Edits to an antibody Fv against a DUF4258 domain-containing protein

The target is a DUF4258 domain-containing protein from Gammaproteobacteria: MLFSSHAKLRMQQRNISIRQVSNILTSRHSQFTESPHLTPSGDWKCNLQGIAAGDCIEVVLVLKRYEYDPSIFVVTVMIK

The starting Fv, numbered sequentially along each chain: VH: QVQLQQPGAELVKPGASVKLSCKASGYSFDISSFHWVKQRPGHGLEWIGEINALDGTTNYNEKIQKKATLTADKSSSTAFMQLSSLTSEDSAVYYCARFLGPFGLYVWGAGTTVTVSS VL: DILLTQSPAILSVSPGERVSFSCRASQSVSNKLHWYQQRTNGSPRLLIKYIKYLDSGIPSRFSGSGSGTDFTLSINSVESEDIANYYCQQGYGNTVTFGSGTKLEIK

Computed backbone of the complex, before any changes:
């Protein structure tokens, strides 16, 4: 899982940890606030939102579409 | 390449315990959750429980007599399920599967066949 | 727990036919409904996640639809390799549940 420079800055400013983001991504209870869709570059994008350590967090992410080696790129993070 | 490696078979006696392993490769172990699913011969899929590899948080199927204890070991990238007080009804194939929110239960192990026999 | 009812228990169709599998939930599962294929002596294989999104490497002849409580898996032209059991699964509730399965037979 990789983070953009923008996402790292937002996490620092809002005191959001990598652990909180990982909890959003590993929970069955996280909700899509933007459903998966195909970007012009051929990658899938979605937004997931949930509660981690008391914070309501939305994660904007891109899914690299590899058949056997998918990866997550976190574009930005937002507190709600 | 993401893979979940499970031993093929375990032969155990009634009343004993067994600890089943599920070794993950190809991704960071601690940014996923692992699910365990039971399948008796000729039957469907029965969810046992889940464990978050990051913090060890577990959730179990409450309708099943609690036979299972789920653990995770980050240093070996292995999820474990211990089954206790085994009876013939515990003879089944046990699958582990990896979960991430964007991907679902997208990787499954080959399963471990547990045979409980005297 | 959320009960998933799959019907029929067995579907028997000829190669090239369109087939549909039904899954009905006892309460809303939102979009947390997924479909799996399991061939004889094989592990479950994720086909479709979140109602309609194909997993990587799944043939485009598979599709999913539905909402809330009523969901459908479809194969638009059945092939012999599609002989398997098919399961729906919900991840919305406090616990995960699977449907009872539908067996696809091809003549």
């Amino acid at each position: 899982m990789l983070f953009s420079s923008h996402a790292k800055l937002r996490m620092q400013q809002r005191n959001i940890s990598i652990r909180q983001v990982s909890n959003i991504l590993t929970s069955r209870h996280s909700q899509f606030t933007e459903s998966p869709h195909l970007t012009p570059s051929g990658d899938w994008k979605c937004n997931l939102q949930g509660i981690a350590a008391g914070d309501c967090i939305e994660v904007v992410l891109v899914l690299k579409r590899y058949e056997y080696d998918p990866s997550i790129f976190v574009v930005t993070v937002m507190i709600k | 390449q993401v893979q979940l490696q499970q031993p093929g078979a375990e032969l155990v006696k009634p009343g004993a315990s067994v600890k089943l392993s599920c070794k993950a490769s190809g991704y960071s172990f601690d940014i996923s959750s692992f699910h365990w699913v039971k399948q008796r011969p000729g039957h469907g899929l029965e969810w046992i429980g889940e464990i978050n590899a990051l913090d060890g948080t577990t959730n179990y199927n409450e309708k099943i007599q609690k036979k299972a204890t789920l653990t995770a070991d980050k240093s070996s990238s292995t999820a474990f399920m211990q089954l206790s007080s085994l009876t013939s009804e515990d003879s089944a194939v046990y699958y582990c599967a990896r979960f991430l929110g964007p991907f679902g239960l997208y990787v499954w192990g080959a399963g471990t066949t547990v045979t409980v026999s005297s | 727990d959320i009960l998933l009812t799959q019907s029929p228990a067995i579907l028997s169709v000829s190669p090239g036919e369109r087939v549909s599998f039904s899954c009905r939930a006892s309460q809303s599962v939102s979009n947390k409904l997924h479909w799996y294929q399991q061939r004889t002596n094989g592990s479950p294989r994720l086909l479709i996640k979140y109602i309609k999104y194909l997993d990587s490497g799944i043939p485009s002849r598979f599709s999913g639809s539905g909402s809330g409580t009523d969901f459908t898996l479809s194969i638009n032209s059945v092939e012999s390799e599609d002989i398997a059991n098919y399961y729906c699964q919900q991840g919305y509730g406090n616990t995960v549940t699977f449907g009872s399965g539908t067996k696809l037979e091809i003549k």

Binding was never measured, and all structures and outcomes here are computed predictions.

1. The first round changes F to A at VH position 99 and F to L at VH position 103, and is predicted to impair binding severely. Both sit in CDR-H3, where F99 rests against target T26, S27 and R28, and F103 against target L63, P70 and I72. The variant cannot be placed reliably. Lost hydrophobic surface may be responsible, but neither edit can be singled out.

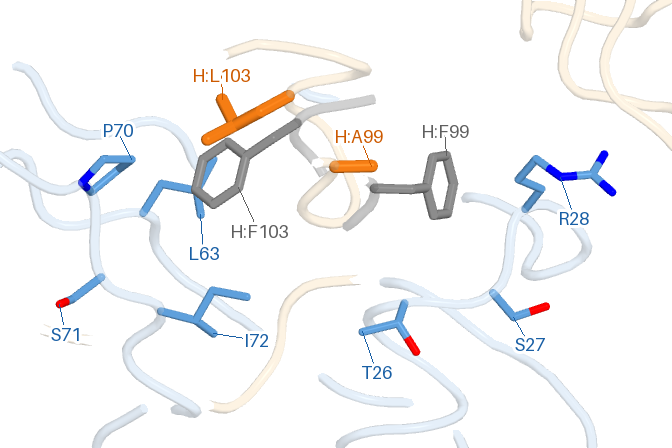
VH F99A and F103L near target T26, R28, L63 and P70, with old side chains gray, new ones orange and target residues blue. Only one of the repeated predictions is pictured each time, with dashes for its possible hydrogen bonds; the text follows the consensus of the predictions, so the two can differ.

2. With I to S at VH position 31, in CDR-H1, the design scores level with the parent sequence. Serine touches target M1 as isoleucine does, and VL Y53 gains a hydrogen bond to target S35. A large hydrophobic side chain seems unnecessary here. The edit is not kept.

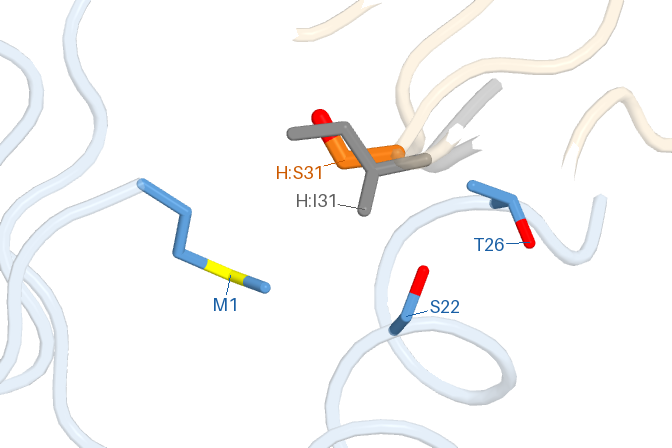
VH I31S with target M1, S22 and T26.

3. Combining L to F at VH position 100 with N to D at VL position 94 is predicted to boost binding. The leucine meets only target L25, whereas phenylalanine also reaches target L63, P70 and I72. In CDR-L3, VL D94 retains the backbone hydrogen bond to target R28, while VH Y27 stops packing against target D69. Fuller coverage of a hydrophobic patch is a plausible cause, although a negative charge near the arginine may also help. Both edits enter the parent sequence.

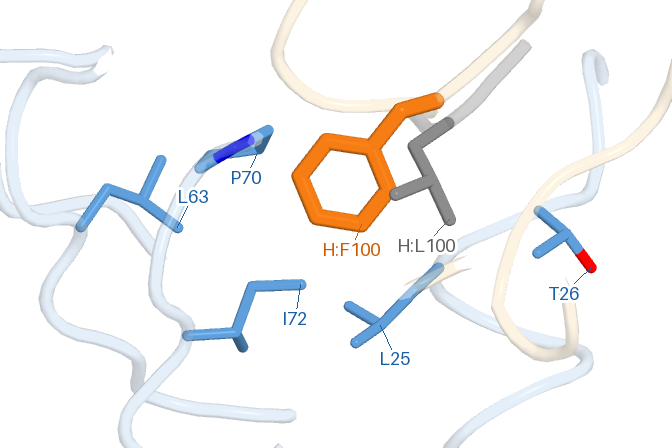
VH L100F with target L25, L63, P70 and I72.

4. V to W at VL position 96 scores far below the parent sequence. The valine lies against target R28, and with tryptophan no dependable binding position emerges. The large indole probably crowds the arginine's site, and valine stays.

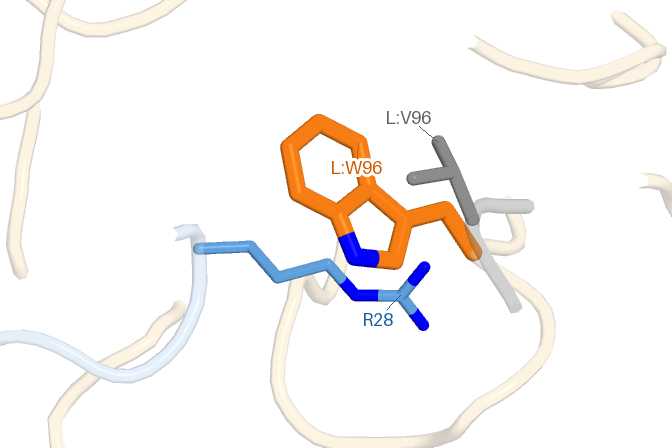
VL V96W with target R28.

5. The next round pairs Y to D at VH position 27 with S to G at VH position 33, and is inferior by the score. The backbone at VH 27 still hydrogen-bonds to target D69, but the new aspartate brings one negative charge close to another. Glycine, like serine, only grazes target T26. Repulsion is a reasonable explanation, though a more flexible CDR-H1 could contribute. Both edits are dropped.

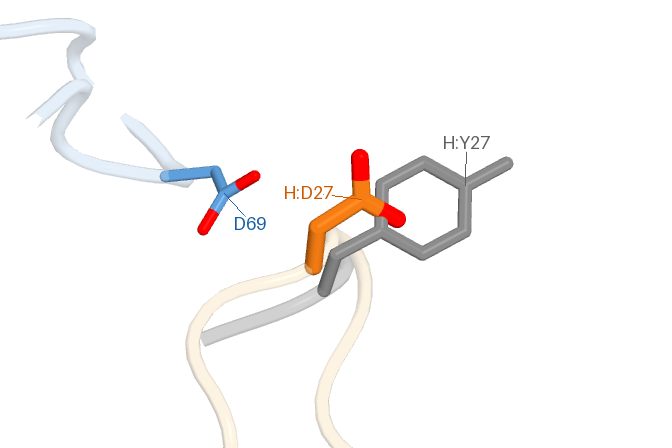
VH Y27D with target D69.

6. F to P at VH position 100, together with K to L at VL position 32, is predicted to diminish binding greatly. The phenylalanine covers the patch around target L25 and L63, and the CDR-L1 lysine hydrogen-bonds to the backbone of target R28 and S30. Proline is smaller and constrains the loop, and leucine's side chain cannot donate hydrogen bonds. Either could explain why the modelled complex becomes uncertain, and neither is retained.

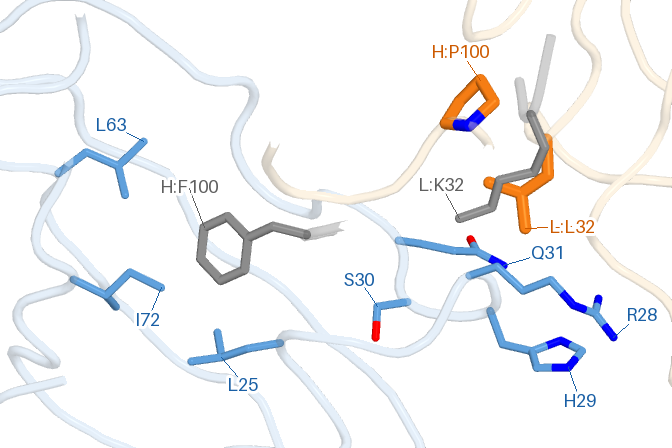
VH F100P and VL K32L with target L25, R28, S30 and L63.

7. A variant carrying S to Q at VH position 33 and P to I at VH position 102 is far inferior by the score. Glutamine packs against target T26, which serine hardly reaches, and isoleucine adds target F32 to the proline's contacts with target C46, L48 and L63. However, VH H35 loses target R28, and VH F99 loses target T26 and S27. Added bulk, or the loss of proline's rigidity, may unsettle these neighbours. The parent sequence stands.

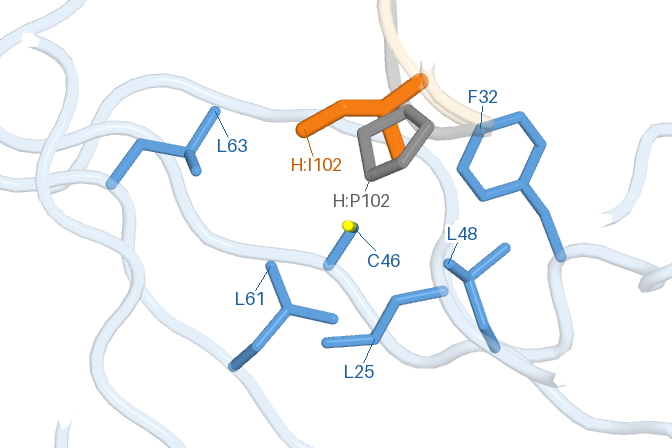
VH P102I with target F32, C46, L48 and L63.

8. Changing G to L at VH position 101 is predicted to impair binding sharply. The backbone hydrogen bond with target L25 survives, and leucine adds contacts with target R28, S30 and L48. VH L54 gains target S22, while VH F99 loses target S27. The extra contacts bring no benefit, which suggests that the loop needs glycine's small size or backbone freedom. Glycine remains.

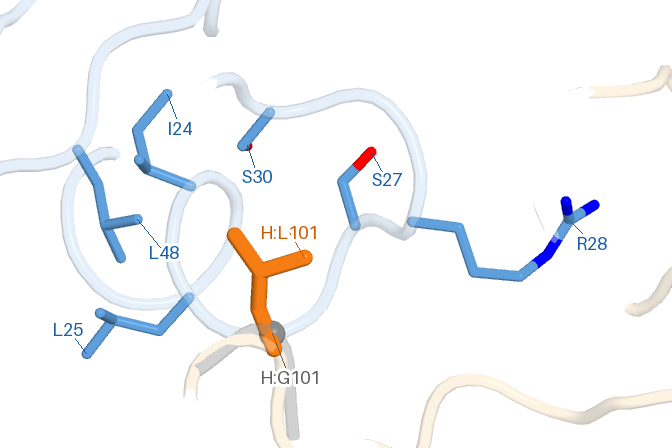
VH G101L with target L25, R28, S30 and L48.

9. D to N at VH position 55 and F to Y at VH position 103 leave predicted binding essentially unchanged. In CDR-H2, asparagine is as marginal a neighbour of target R19 and N23 as aspartate. Tyrosine rests on target L63 and P70 like phenylalanine, with no new interaction from its hydroxyl. Neither edit is carried forward.

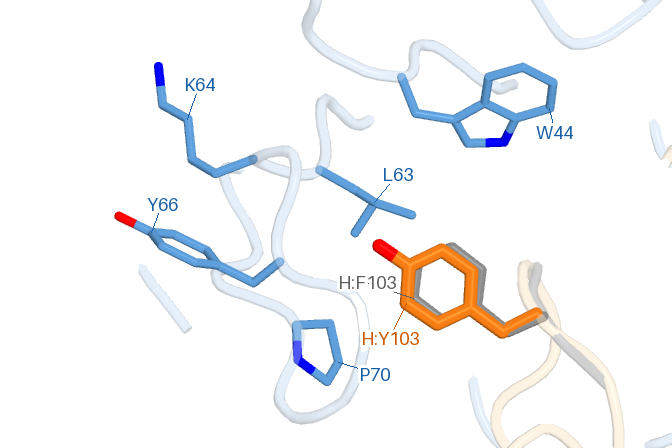
VH F103Y with target W44, L63, Y66 and P70.

10. With F to S at VH position 99 and Y to M at VL position 50, the design scores far below the parent sequence. Serine gives up the ring's contacts with target T26 to R28, while methionine, in CDR-L2, still meets target F32. VH H35 loses target R28, VH P102 trades target C46 and L63 for F32, and VH L54 gains target S22 and N23. As in round 1, a small residue at VH 99 accompanies a large loss, but again it is not the only edit. Both are discarded.

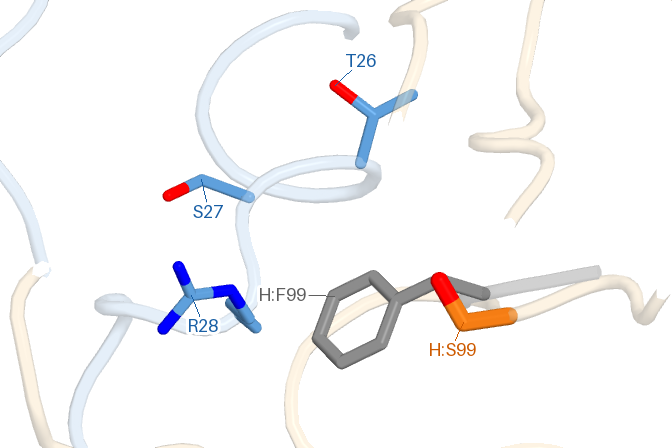
VH F99S with target T26, S27 and R28.

11. Two VL edits, Y to L at position 50 and Y to F at position 92, are predicted to diminish binding markedly. Leucine preserves the contact with target F32, which VH P102 and F103 now also touch. VL 92, previously peripheral, gains a backbone hydrogen bond to target H29. Yet VH H35 and E50 no longer pack against target R28, and VH N52 loses its hydrogen bond to target T26. The ring at VL 50 may help seat the Fv, though its role is not isolated. Both tyrosines stay.

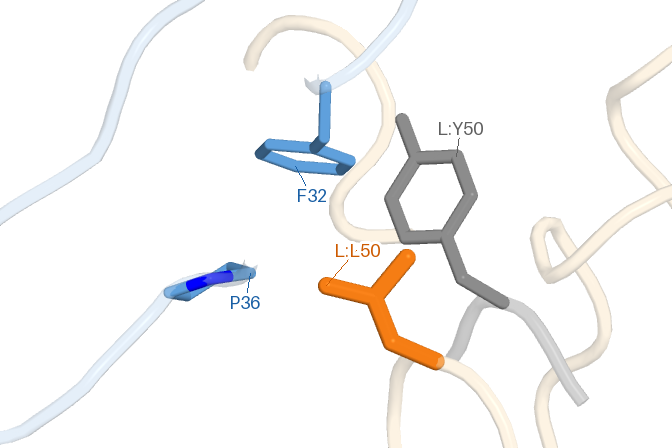
VL Y50L with target F32 and P36.

12. P to R at VH position 102, with T to E at VL position 95, is far inferior by the score. The proline occupies a nonpolar site at target C46, L48 and L63, whereas the threonine only brushes target R28. No credible placement is found for the variant. Burying a charge or altering the loop's shape at VH 102 could be costly, although the glutamate cannot be excluded. Neither edit is adopted.

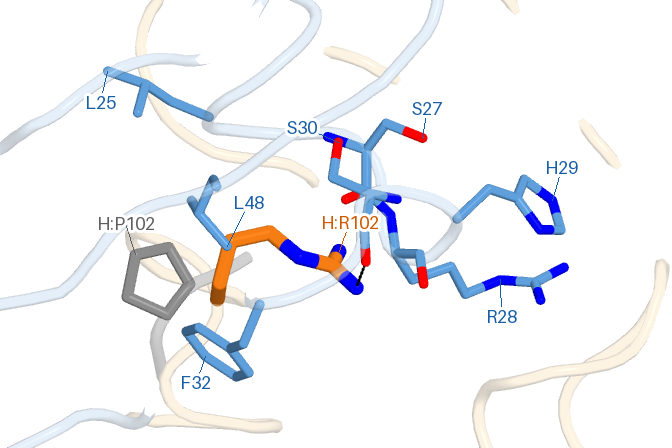
VH P102R with target L25, F32 and L48.

13. This round introduces G to V at VL position 91 and T to L at VL position 95, and is predicted to impair binding strongly. Valine keeps the backbone hydrogen bond to target R28, and leucine stays at that arginine's margin. VH H35 loses target R28, however, and VH F99 loses target T26 and S27. Added bulk in CDR-L3 may disturb the arginine's surroundings. The parent sequence is unchanged.

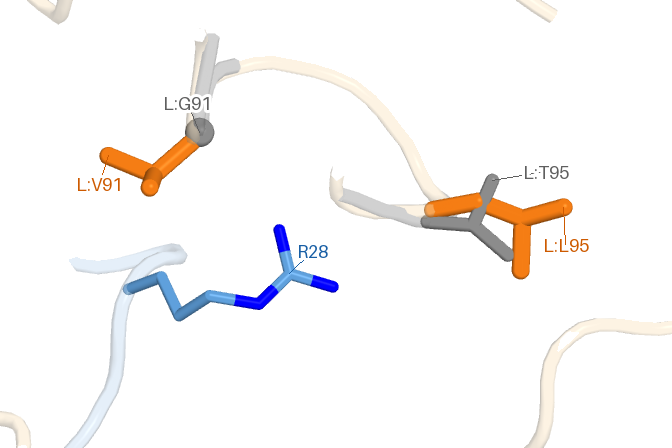
VL G91V and T95L with target R28, the old binder laid onto the new pose.

14. On its own, G to Q at VL position 91 scores far below the parent sequence. Glutamine retains the backbone hydrogen bond to target R28, packs against that residue and also bonds to its backbone. These contacts do not explain the loss. Taken with round 13, the result suggests that glycine's size or flexibility matters here, and glycine is kept.

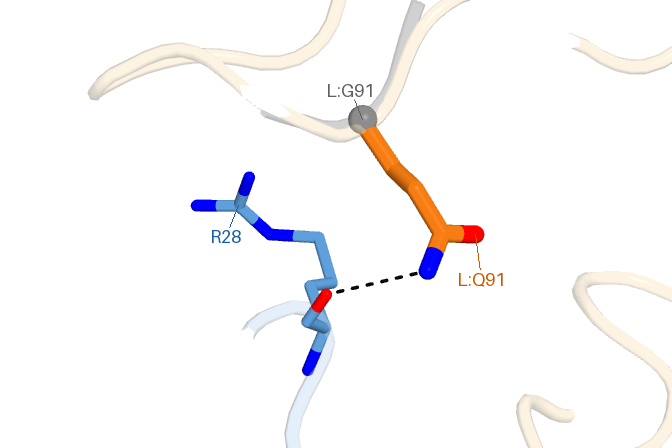
VL G91Q with target R28.

15. F to L at VH position 103, this time alone, is predicted to improve binding. Leucine holds target L63 but releases P70. Beside it, VH P102 exchanges packing on target C46 and L63 for a backbone hydrogen bond to target W44, and VH L54 gains target S22. The smaller side chain may let CDR-H3 settle more favorably. The result also casts suspicion on VH F99A in round 1, although that parent sequence lacked VH F100 and VL D94. The edit is carried forward.

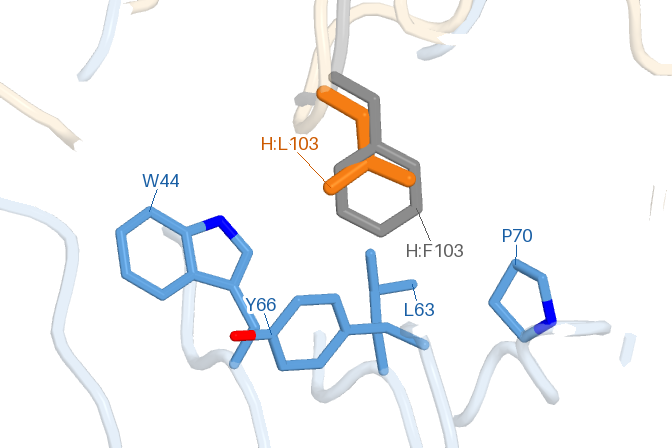
VH F103L with target W44, L63, Y66 and P70.

16. F to L at VH position 29 and L to Y at VH position 54 are together predicted to diminish binding substantially. VH L29 reaches target M1, where phenylalanine has no consistent contact, and VH Y54 keeps target R19 but loses S22. The Fv shifts on the target: VH E50 stops packing against target R28, VH N52 loses its hydrogen bond to target T26, and VH F100 leaves target L25. Either edit could drive this displacement, and both are dropped.

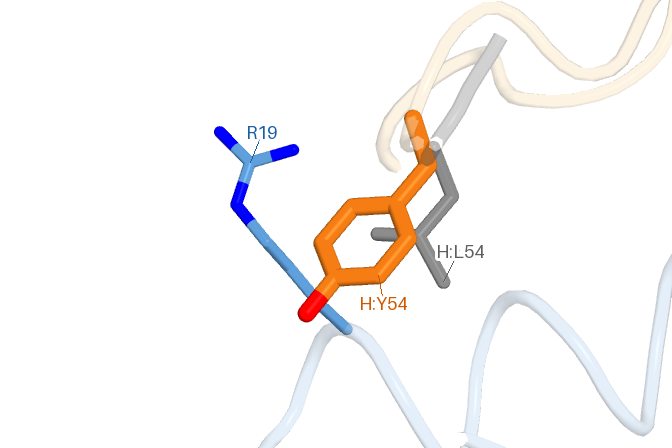
VH L54Y with target R19, the old binder laid onto the new pose.

The best design comes from round 15 and carries VH L100F, VH F103L and VL N94D. It scores far above the starting Fv, and its interface is predicted with confidence.

Its sequence is: VH: QVQLQQPGAELVKPGASVKLSCKASGYSFDISSFHWVKQRPGHGLEWIGEINALDGTTNYNEKIQKKATLTADKSSSTAFMQLSSLTSEDSAVYYCARFFGPLGLYVWGAGTTVTVSS VL: DILLTQSPAILSVSPGERVSFSCRASQSVSNKLHWYQQRTNGSPRLLIKYIKYLDSGIPSRFSGSGSGTDFTLSINSVESEDIANYYCQQGYGDTVTFGSGTKLEIK

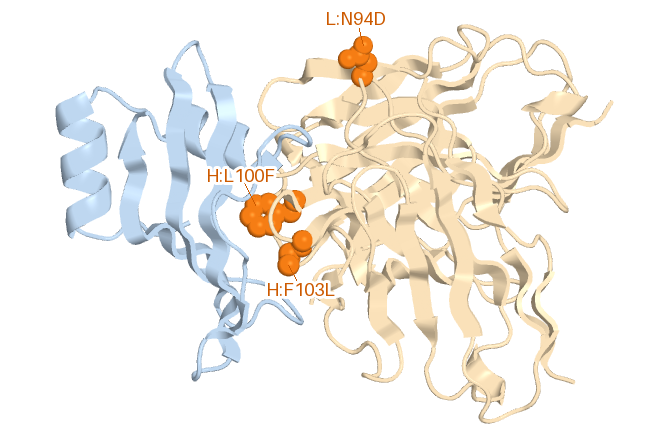
The final complex, with the target pale blue, the binder pale orange and side chains that differ from the start as orange spheres.

The predictions favor a binder that closely surrounds target R28. VH E50 supplies a salt bridge, VH H35, VH F99 and VL V96 provide packing, and the backbone at VL 91, 93 and 94 offers hydrogen bonds. Glycine at VL 91, a compact residue at VL 96 and probably an aromatic ring at VH 99 suit this site. Nearby, the best design keeps the hydrogen bonds from VL K32 and VH N52, and the packing of VL Y50 on target F32.

For the hydrophobic patch at target L25, L48, L63 and I72, the predictions favor a CDR-H3 with phenylalanine at VH 100, glycine at 101, proline at 102 and leucine at 103, although only the preferences at 101 and 103 rest on single edits. VH 31 and 55 appear tolerant. The predictions disfavor bulk at the two glycines or at VL 96 and, less certainly, charge at VH 102 or an acidic residue beside target D69. Extra contacts alone are a poor guide, particularly when they come at the expense of those around target T26 to R28.